# Designing a minibinder for a Brevibacterium death-on-curing toxin

A glutamine stands among greasy side chains on one helix of the target, a type II toxin-antitoxin system death-on-curing family toxin from Brevibacterium. All structures and binding outcomes here are computed, not measured.

Target sequence: MTIVYLGVEDVIRIHDSEERSGVRDRGILESAVEAPKGGFGGQEYYESLIEKAAALMRGLAQGHPFVDGNKRCAWLSAIVFLQLNDVSIVADQKIAAEFVEITVVKNRGSIAEIAGFLNRHQVLS

Starting binder, 87 residues: MSKKEKKKEEELEEALENFVKEFYKSIKSFSGKDRKFLENFMKKHVEKFKKITSIDEKEAYFRRLKLAAAILIKHFKKEEKKRKKKK

The binder meets the site mainly through its second and third helices. Every mutation is in the binder, and each mutant is compared with the template, the best design so far.

## Mutant 1

Q: Assuming F41V were built, would it be expected to bind better than the template?

A: Probably not; it is predicted to fall far short. Binder Phe41, on helix 2, only grazes target Gln83, Leu84 and Asp86, and with valine the complex cannot be modelled reliably. Those light contacts hardly explain the loss, though the ring may supply needed bulk.

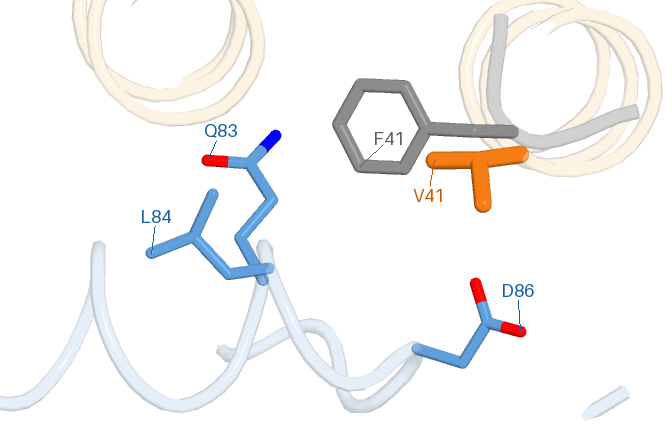
F41V overlaid on the template's pose near target Gln83, Leu84 and Asp86, with the old side chain gray, the new one orange and target residues blue. These views use one predicted model apiece and draw its polar contacts as dashes; the description keeps to bonds found in a majority of the models.

## Mutant 2

Q: Could you tell me whether H45T/R64K gains or loses predicted affinity?

A: It loses. In the template, binder His45 hydrogen-bonds to the backbone of target Gln83, while Arg64, on helix 3, lies against target Leu76 and Ile79. The mutant's placement is uncertain. Threonine may be too short to reach Gln83, but neither mutation is tested alone.

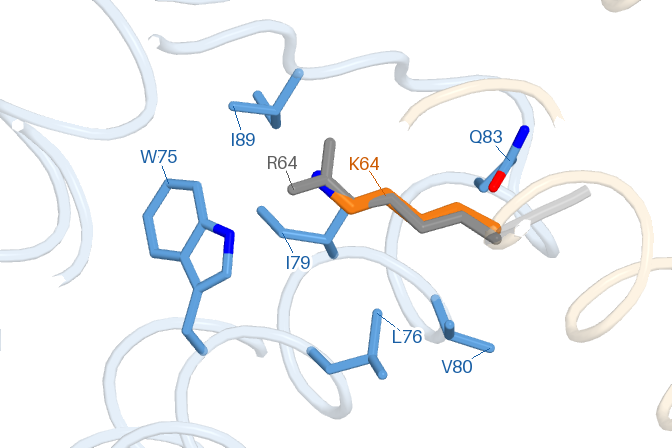
R64K overlaid on the template's pose near target Leu76, Ile79 and Val80.

## Mutant 3

Q: Predicted gain, loss or no change from E57A/A68P?

A: Loss. Binder Glu57 starts beside target Val90 and Asp92, and Ala68 nestles against target Gln83 and Leu84. No trustworthy pose emerges for the mutant. Proline lacks the backbone hydrogen a helix needs, making it the likelier culprit.

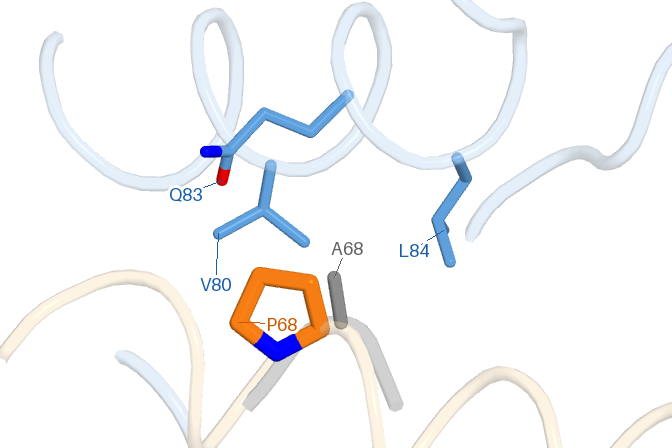
A68P with target Val80, Gln83 and Leu84.

## Mutant 4

Q: Would F37M/E57D/L67A be expected to beat the template?

A: Probably not; it falls short. Binder Met37 keeps the contact with target Met1, but Asp57 leaves target Val90 and only brushes Gln93. Ala67 gives up leucine's contacts with target Arg13, Ser17, Leu76 and Val80, and binder Ile71 loses target Ile14. Thinner hydrophobic packing plausibly contributes.

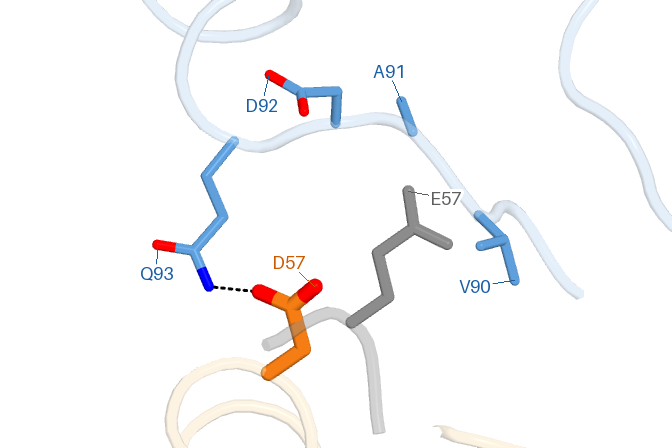
E57D with target Val90, Asp92 and Gln93.

## Mutant 5

Q: Does R64K/A70Q/K74R gain or lose affinity in the prediction?

A: It loses. Binder Lys64 still covers target Leu76 and Ile79 and adds Val80, while Gln70 loses alanine's faint contact with target Arg13. Arg74 keeps the salt bridge to target Asp10 but presses against Arg13. Repulsion between the arginines is one possible cost.

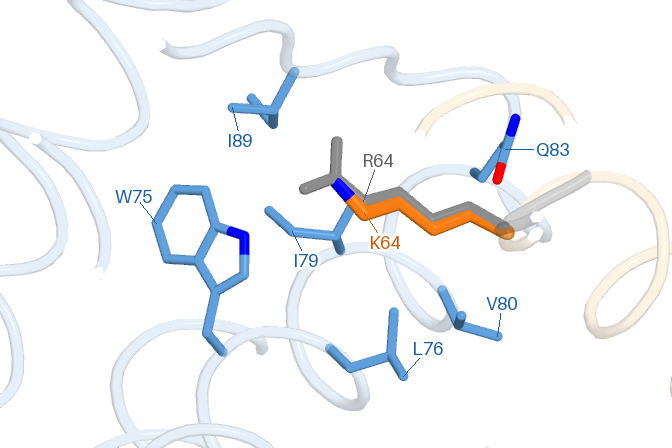
R64K with target Leu76, Ile79 and Val80.

## Mutant 6

Q: Gain, loss or no change in computed binding from K48Q?

A: Gain. Binder Lys48, on helix 2, hydrogen-bonds to target Ser88, whereas Gln48 rests against target Val123. Binder Lys44 also trades its salt bridge with target Asp86 for a backbone hydrogen bond and reaches Ser125. A neutral side chain may sit more comfortably beside the valine. This mutant becomes the template.

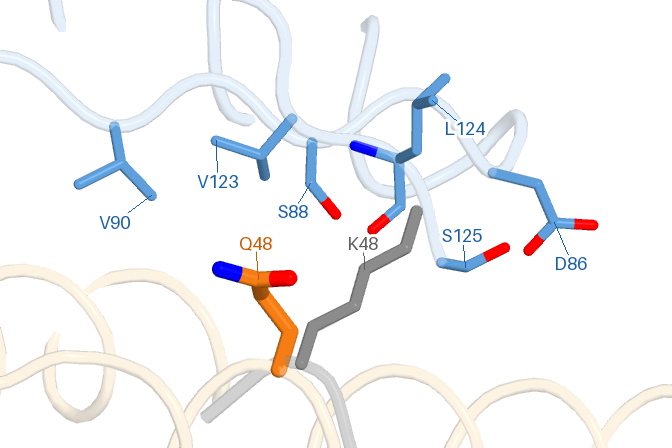
K48Q with target Ser88, Val123 and Ser125.

## Mutant 7

Q: If E57M/L67Y were made, would it be predicted to outdo the template?

A: Probably not; they would be about even. Binder Met57 keeps target Val90 and Ala91, shedding both a backbone hydrogen bond and a charge clash with Asp92. Tyr67 leaves target Leu76, reaches Ile14 and Val80, and hydrogen-bonds to Glu18. Binder Ile71 loses Ile14, and Lys44 loses its bond to target Asp86, so the changes may cancel.

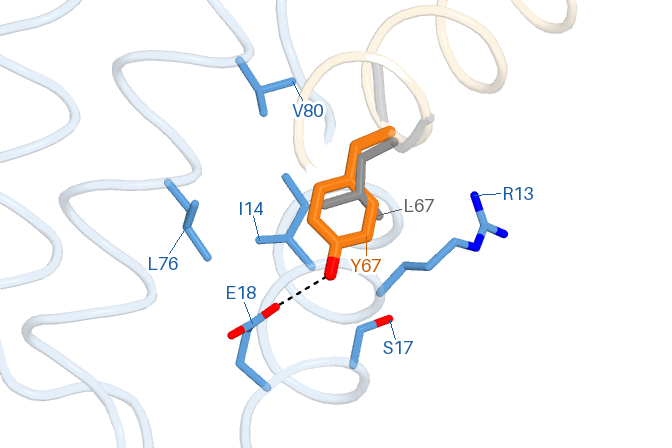
L67Y with target Ile14, Ser17, Glu18 and Val80.

## Mutant 8

Q: Can you say whether K44R/F76M raises or lowers predicted affinity?

A: It raises it. Binder Arg44 forms a salt bridge with target Asp86, replacing lysine's backbone bond and its contact with Ser125. Met76 drops phenylalanine's contact with target Met1, and binder His45 loses a bond to target Ser88. Arginine's broad charged tip suits a carboxylate and may explain the gain, though it is not isolated. Both mutations enter the template.

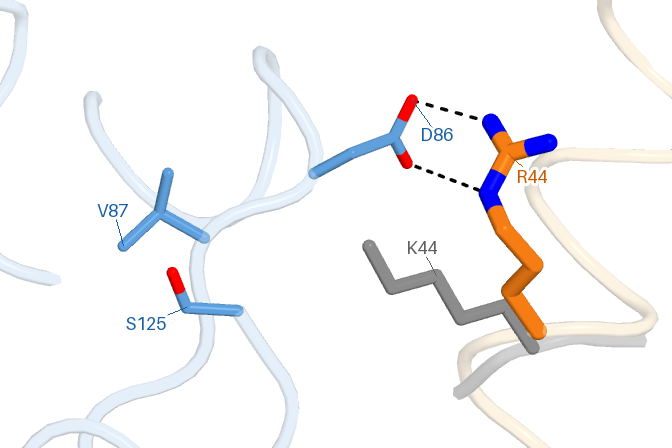
K44R with target Asp86 and Ser125.

## Mutant 9

Q: Predicted gain, loss or no change from F41W?

A: Gain. Binder Phe41 touches target Leu84, while Trp41 lies against Gln83 and hydrogen-bonds to the backbone of Gln83 and Leu84. Binder His45 also regains target Ser88. Tryptophan offers aromatic bulk, which valine lacks, and a ring NH, which phenylalanine lacks; that combination probably suits the exposed carbonyls at this helix end. Trp41 is carried forward.

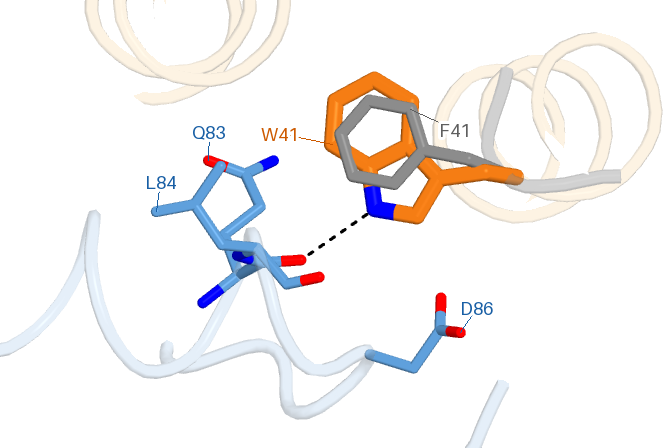
F41W with target Gln83, Leu84 and Asp86.

## Mutant 10

Q: Would I71P be expected to bind more tightly than the template?

A: Probably not; it falls short. Binder Ile71, on helix 3, fills a patch formed by target Leu6, Asp10, Ile14 and Leu84. Proline no longer reaches Ile14, and binder Trp41 and Ala68 lose packing against target Gln83, although Leu65 gains it. A smaller side chain and a strained helix could both matter.

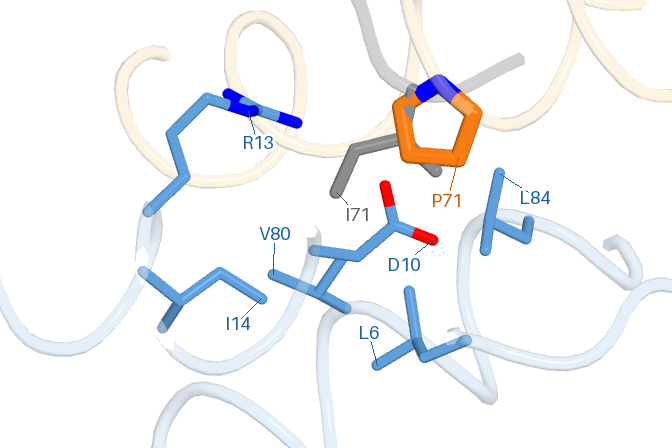
I71P with target Leu6, Asp10, Ile14 and Leu84.

## Mutant 11

Q: Could you tell me whether E57N gains or loses computed affinity?

A: Neither, to any clear degree. Binder Asn57 keeps the contact with target Val90. Glutamate's repulsion from target Asp92 disappears, but so does its hydrogen bond to that residue's backbone, perhaps an even trade.

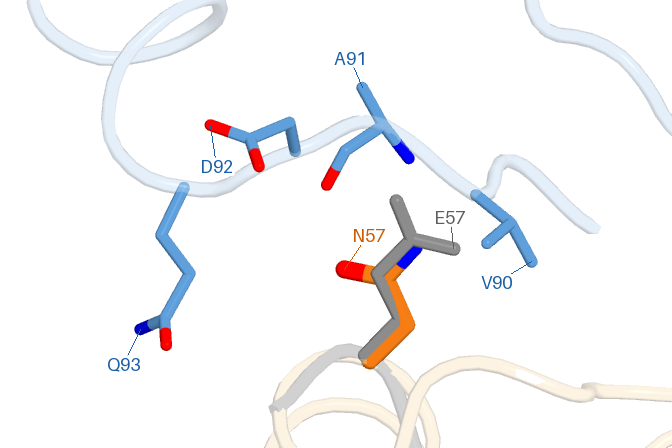
E57N with target Val90 and Asp92.

## Mutant 12

Q: Gain, loss or no change in predicted binding from L72I/H75E?

A: A large loss. Binder Ile72 still touches target Leu84 and Glu75 still touches target Val4, but the new carboxylate lies near target Asp10. Binder Trp41 also loses packing against target Gln83. Charge repulsion is a plausible cause, although isoleucine's branching may also fit the helix less well.

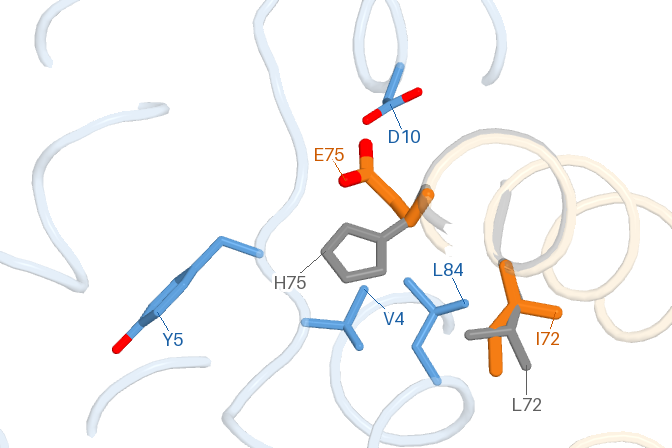
L72I/H75E with target Val4, Asp10 and Leu84.

## Mutant 13

Q: Assuming A60Q were built, would it be expected to beat the template?

A: Probably not; they would be roughly level. Binder Ala60 scarcely reaches target Gln93, whereas Gln60 leans on it and forms a hydrogen bond. Such a bond at the rim may merely replace bonds to water.

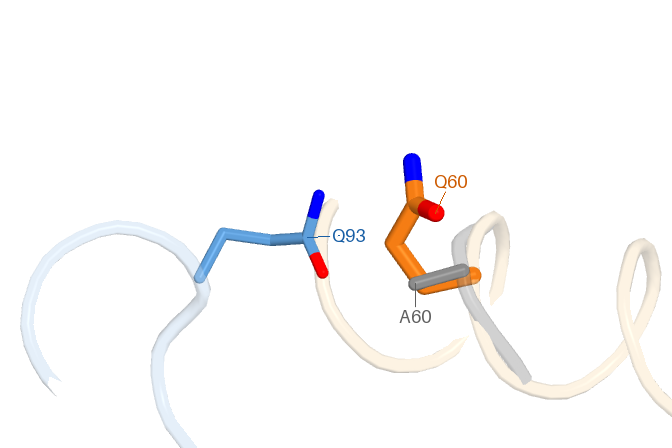
A60Q with target Gln93.

## Mutant 14

Q: Is H45L/Q48D/I71A predicted to gain or lose affinity?

A: It loses heavily. Binder Leu45 cannot make histidine's hydrogen bonds to target Gln83, Asp86 and Ser88. Asp48 bonds to Ser88 and keeps target Val123, but Ala71 retains only target Leu84, abandoning Leu6, Asp10 and Ile14. A polar anchor and a hydrophobic one weaken together, so the blame cannot be divided.

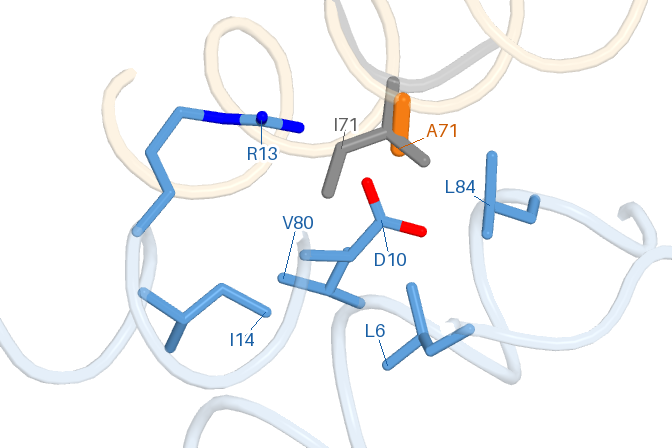
I71A with target Leu6, Asp10, Ile14 and Leu84.

## Mutant 15

Q: Predicted gain, loss or no change from A68W/L72G?

A: A large loss. Binder Trp68 meets target Val80 and Gln83 where alanine meets Gln83 and Leu84, and Gly72 all but loses leucine's hold on Leu84. The binder shifts, and despite new contacts elsewhere, its Trp41 and His45 lose their bonds to the target backbone. Tryptophan may wedge the helices apart, while glycine may loosen helix 3.

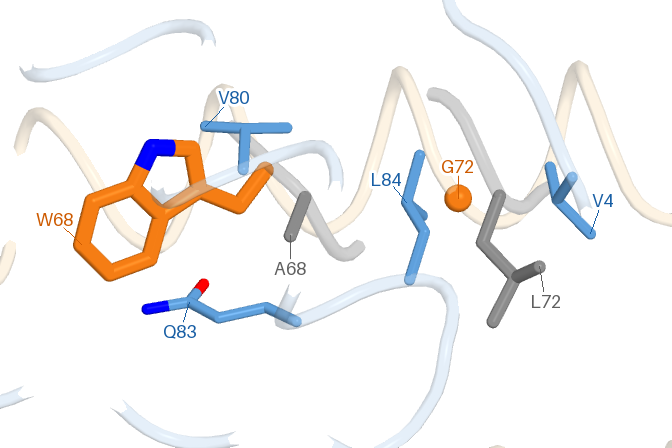
A68W/L72G with target Val80, Gln83 and Leu84.

## Mutant 16

Q: Would H45Q/A60Q/R64E be expected to bind better than the template?

A: Most likely, yes. Binder Gln45 hydrogen-bonds to target Gln83 and Asp86, giving up histidine's bonds to Ser88 and the Gln83 backbone. Gln60 touches target Gln93. Glu64 lies along target Leu76 and Ile79, without arginine's bond to the Ile89 backbone. Elsewhere, binder Lys74 gains a salt bridge to target Glu9, and Glu57 escapes repulsion from target Asp92.

Since A60Q alone changes little, the gain probably involves position 45 or 64, though the contacts do not settle which. All three mutations join the template.

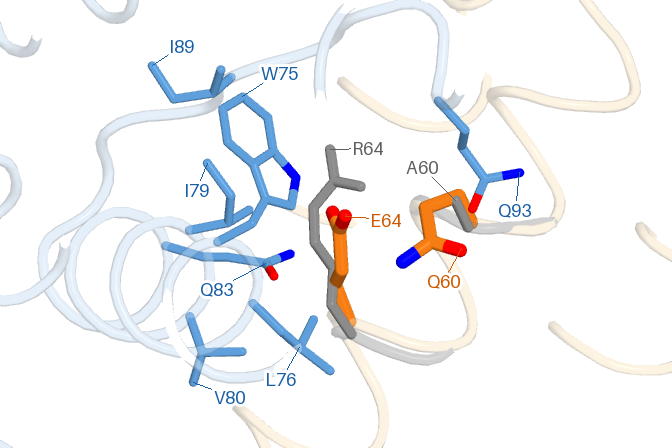
A60Q/R64E with target Leu76, Ile79, Ile89 and Gln93.

## Mutant 17

Q: Can you say whether A70E raises or lowers predicted affinity?

A: It leaves it about the same. Binder Ala70 only skims target Arg13, while Glu70 rests against it and forms a salt bridge. The attraction may just repay the cost of stripping water from the charges.

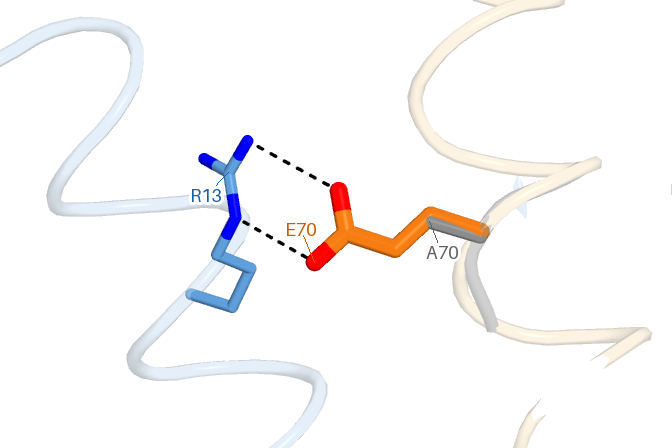
A70E with target Arg13.

## Mutant 18

Q: Gain, loss or no change in computed binding from Q48H/I52Y/I71E?

A: A large loss. Binder His48 adds hydrogen bonds to target Ser88 and Ser125, and Tyr52, in a loop, keeps target Val90 and adds Val123. Glu71 pairs with target Arg13, but sits close to Asp10 and loses isoleucine's contacts with Leu6 and Ile14. Placing a charge in this greasy patch is the likeliest cause, consistent with the other losses involving position 71.

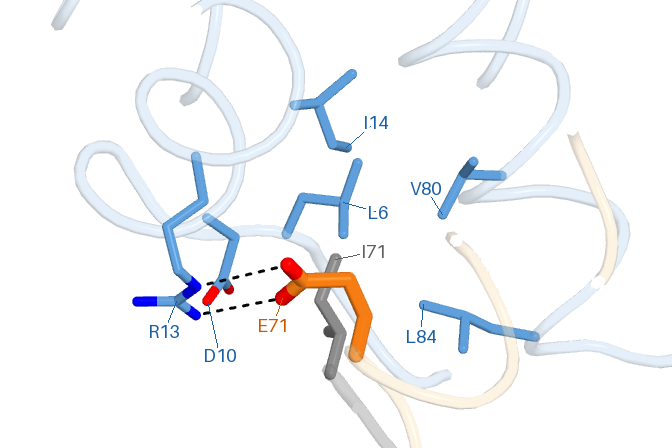
I71E with target Leu6, Asp10, Arg13 and Ile14.

## What the target favors

The best design is mutant 16, carrying F41W/K44R/H45Q/K48Q/A60Q/R64E/F76M. It is predicted to bind far better than the starting binder, with a confidently modelled interface.

Final sequence: MSKKEKKKEEELEEALENFVKEFYKSIKSFSGKDRKFLENWMKRQVEQFKKITSIDEKEQYFRELKLAAAILIKHMKKEEKKRKKKK

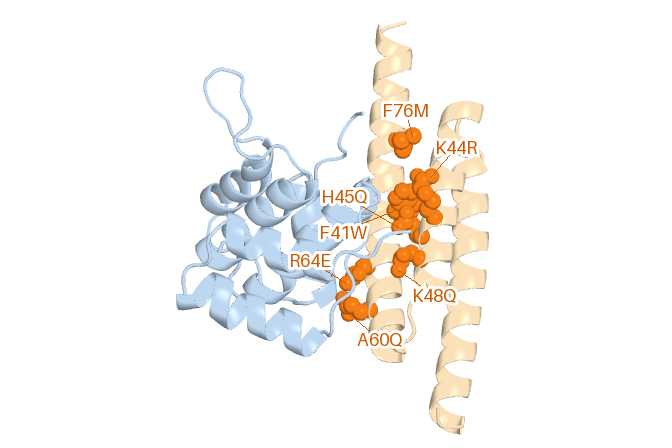
The final complex, with the target pale blue, the binder pale orange and side chains that differ from the start as orange spheres.

On binder helix 2, the predictions favor a large aromatic hydrogen-bond donor at 41, facing the backbone of target Gln83, and a neutral glutamine at 48, beside target Ser88 and Val123. Single mutations support both choices. Arginine at 44 and glutamine at 45 complement target Asp86 and Gln83, though their support comes from combined mutations.

On helix 3, they favor keeping isoleucine at 71 for target Leu6, Ile14 and Leu84, a small alanine at 68, leucine at 72, and a sizeable hydrophobic side chain at 67 for target Leu76 and Val80. Glutamate at 64 lies along target Leu76 and Ile79, while Arg63 and Lys74 supply positive charge for target Glu18, Glu9 and Asp10. Positions 57, 60 and 70 tolerate some change, and extra polar bonds at 60 or 70 bring no clear predicted benefit.

The predictions disfavor shrinking 41 and putting proline in helix 3. Less directly, they warn against bulk at 68, small residues at 67, 71 or 72, loss of hydrogen bonding at 45, and acidic side chains at 71 or 75, next to target Asp10.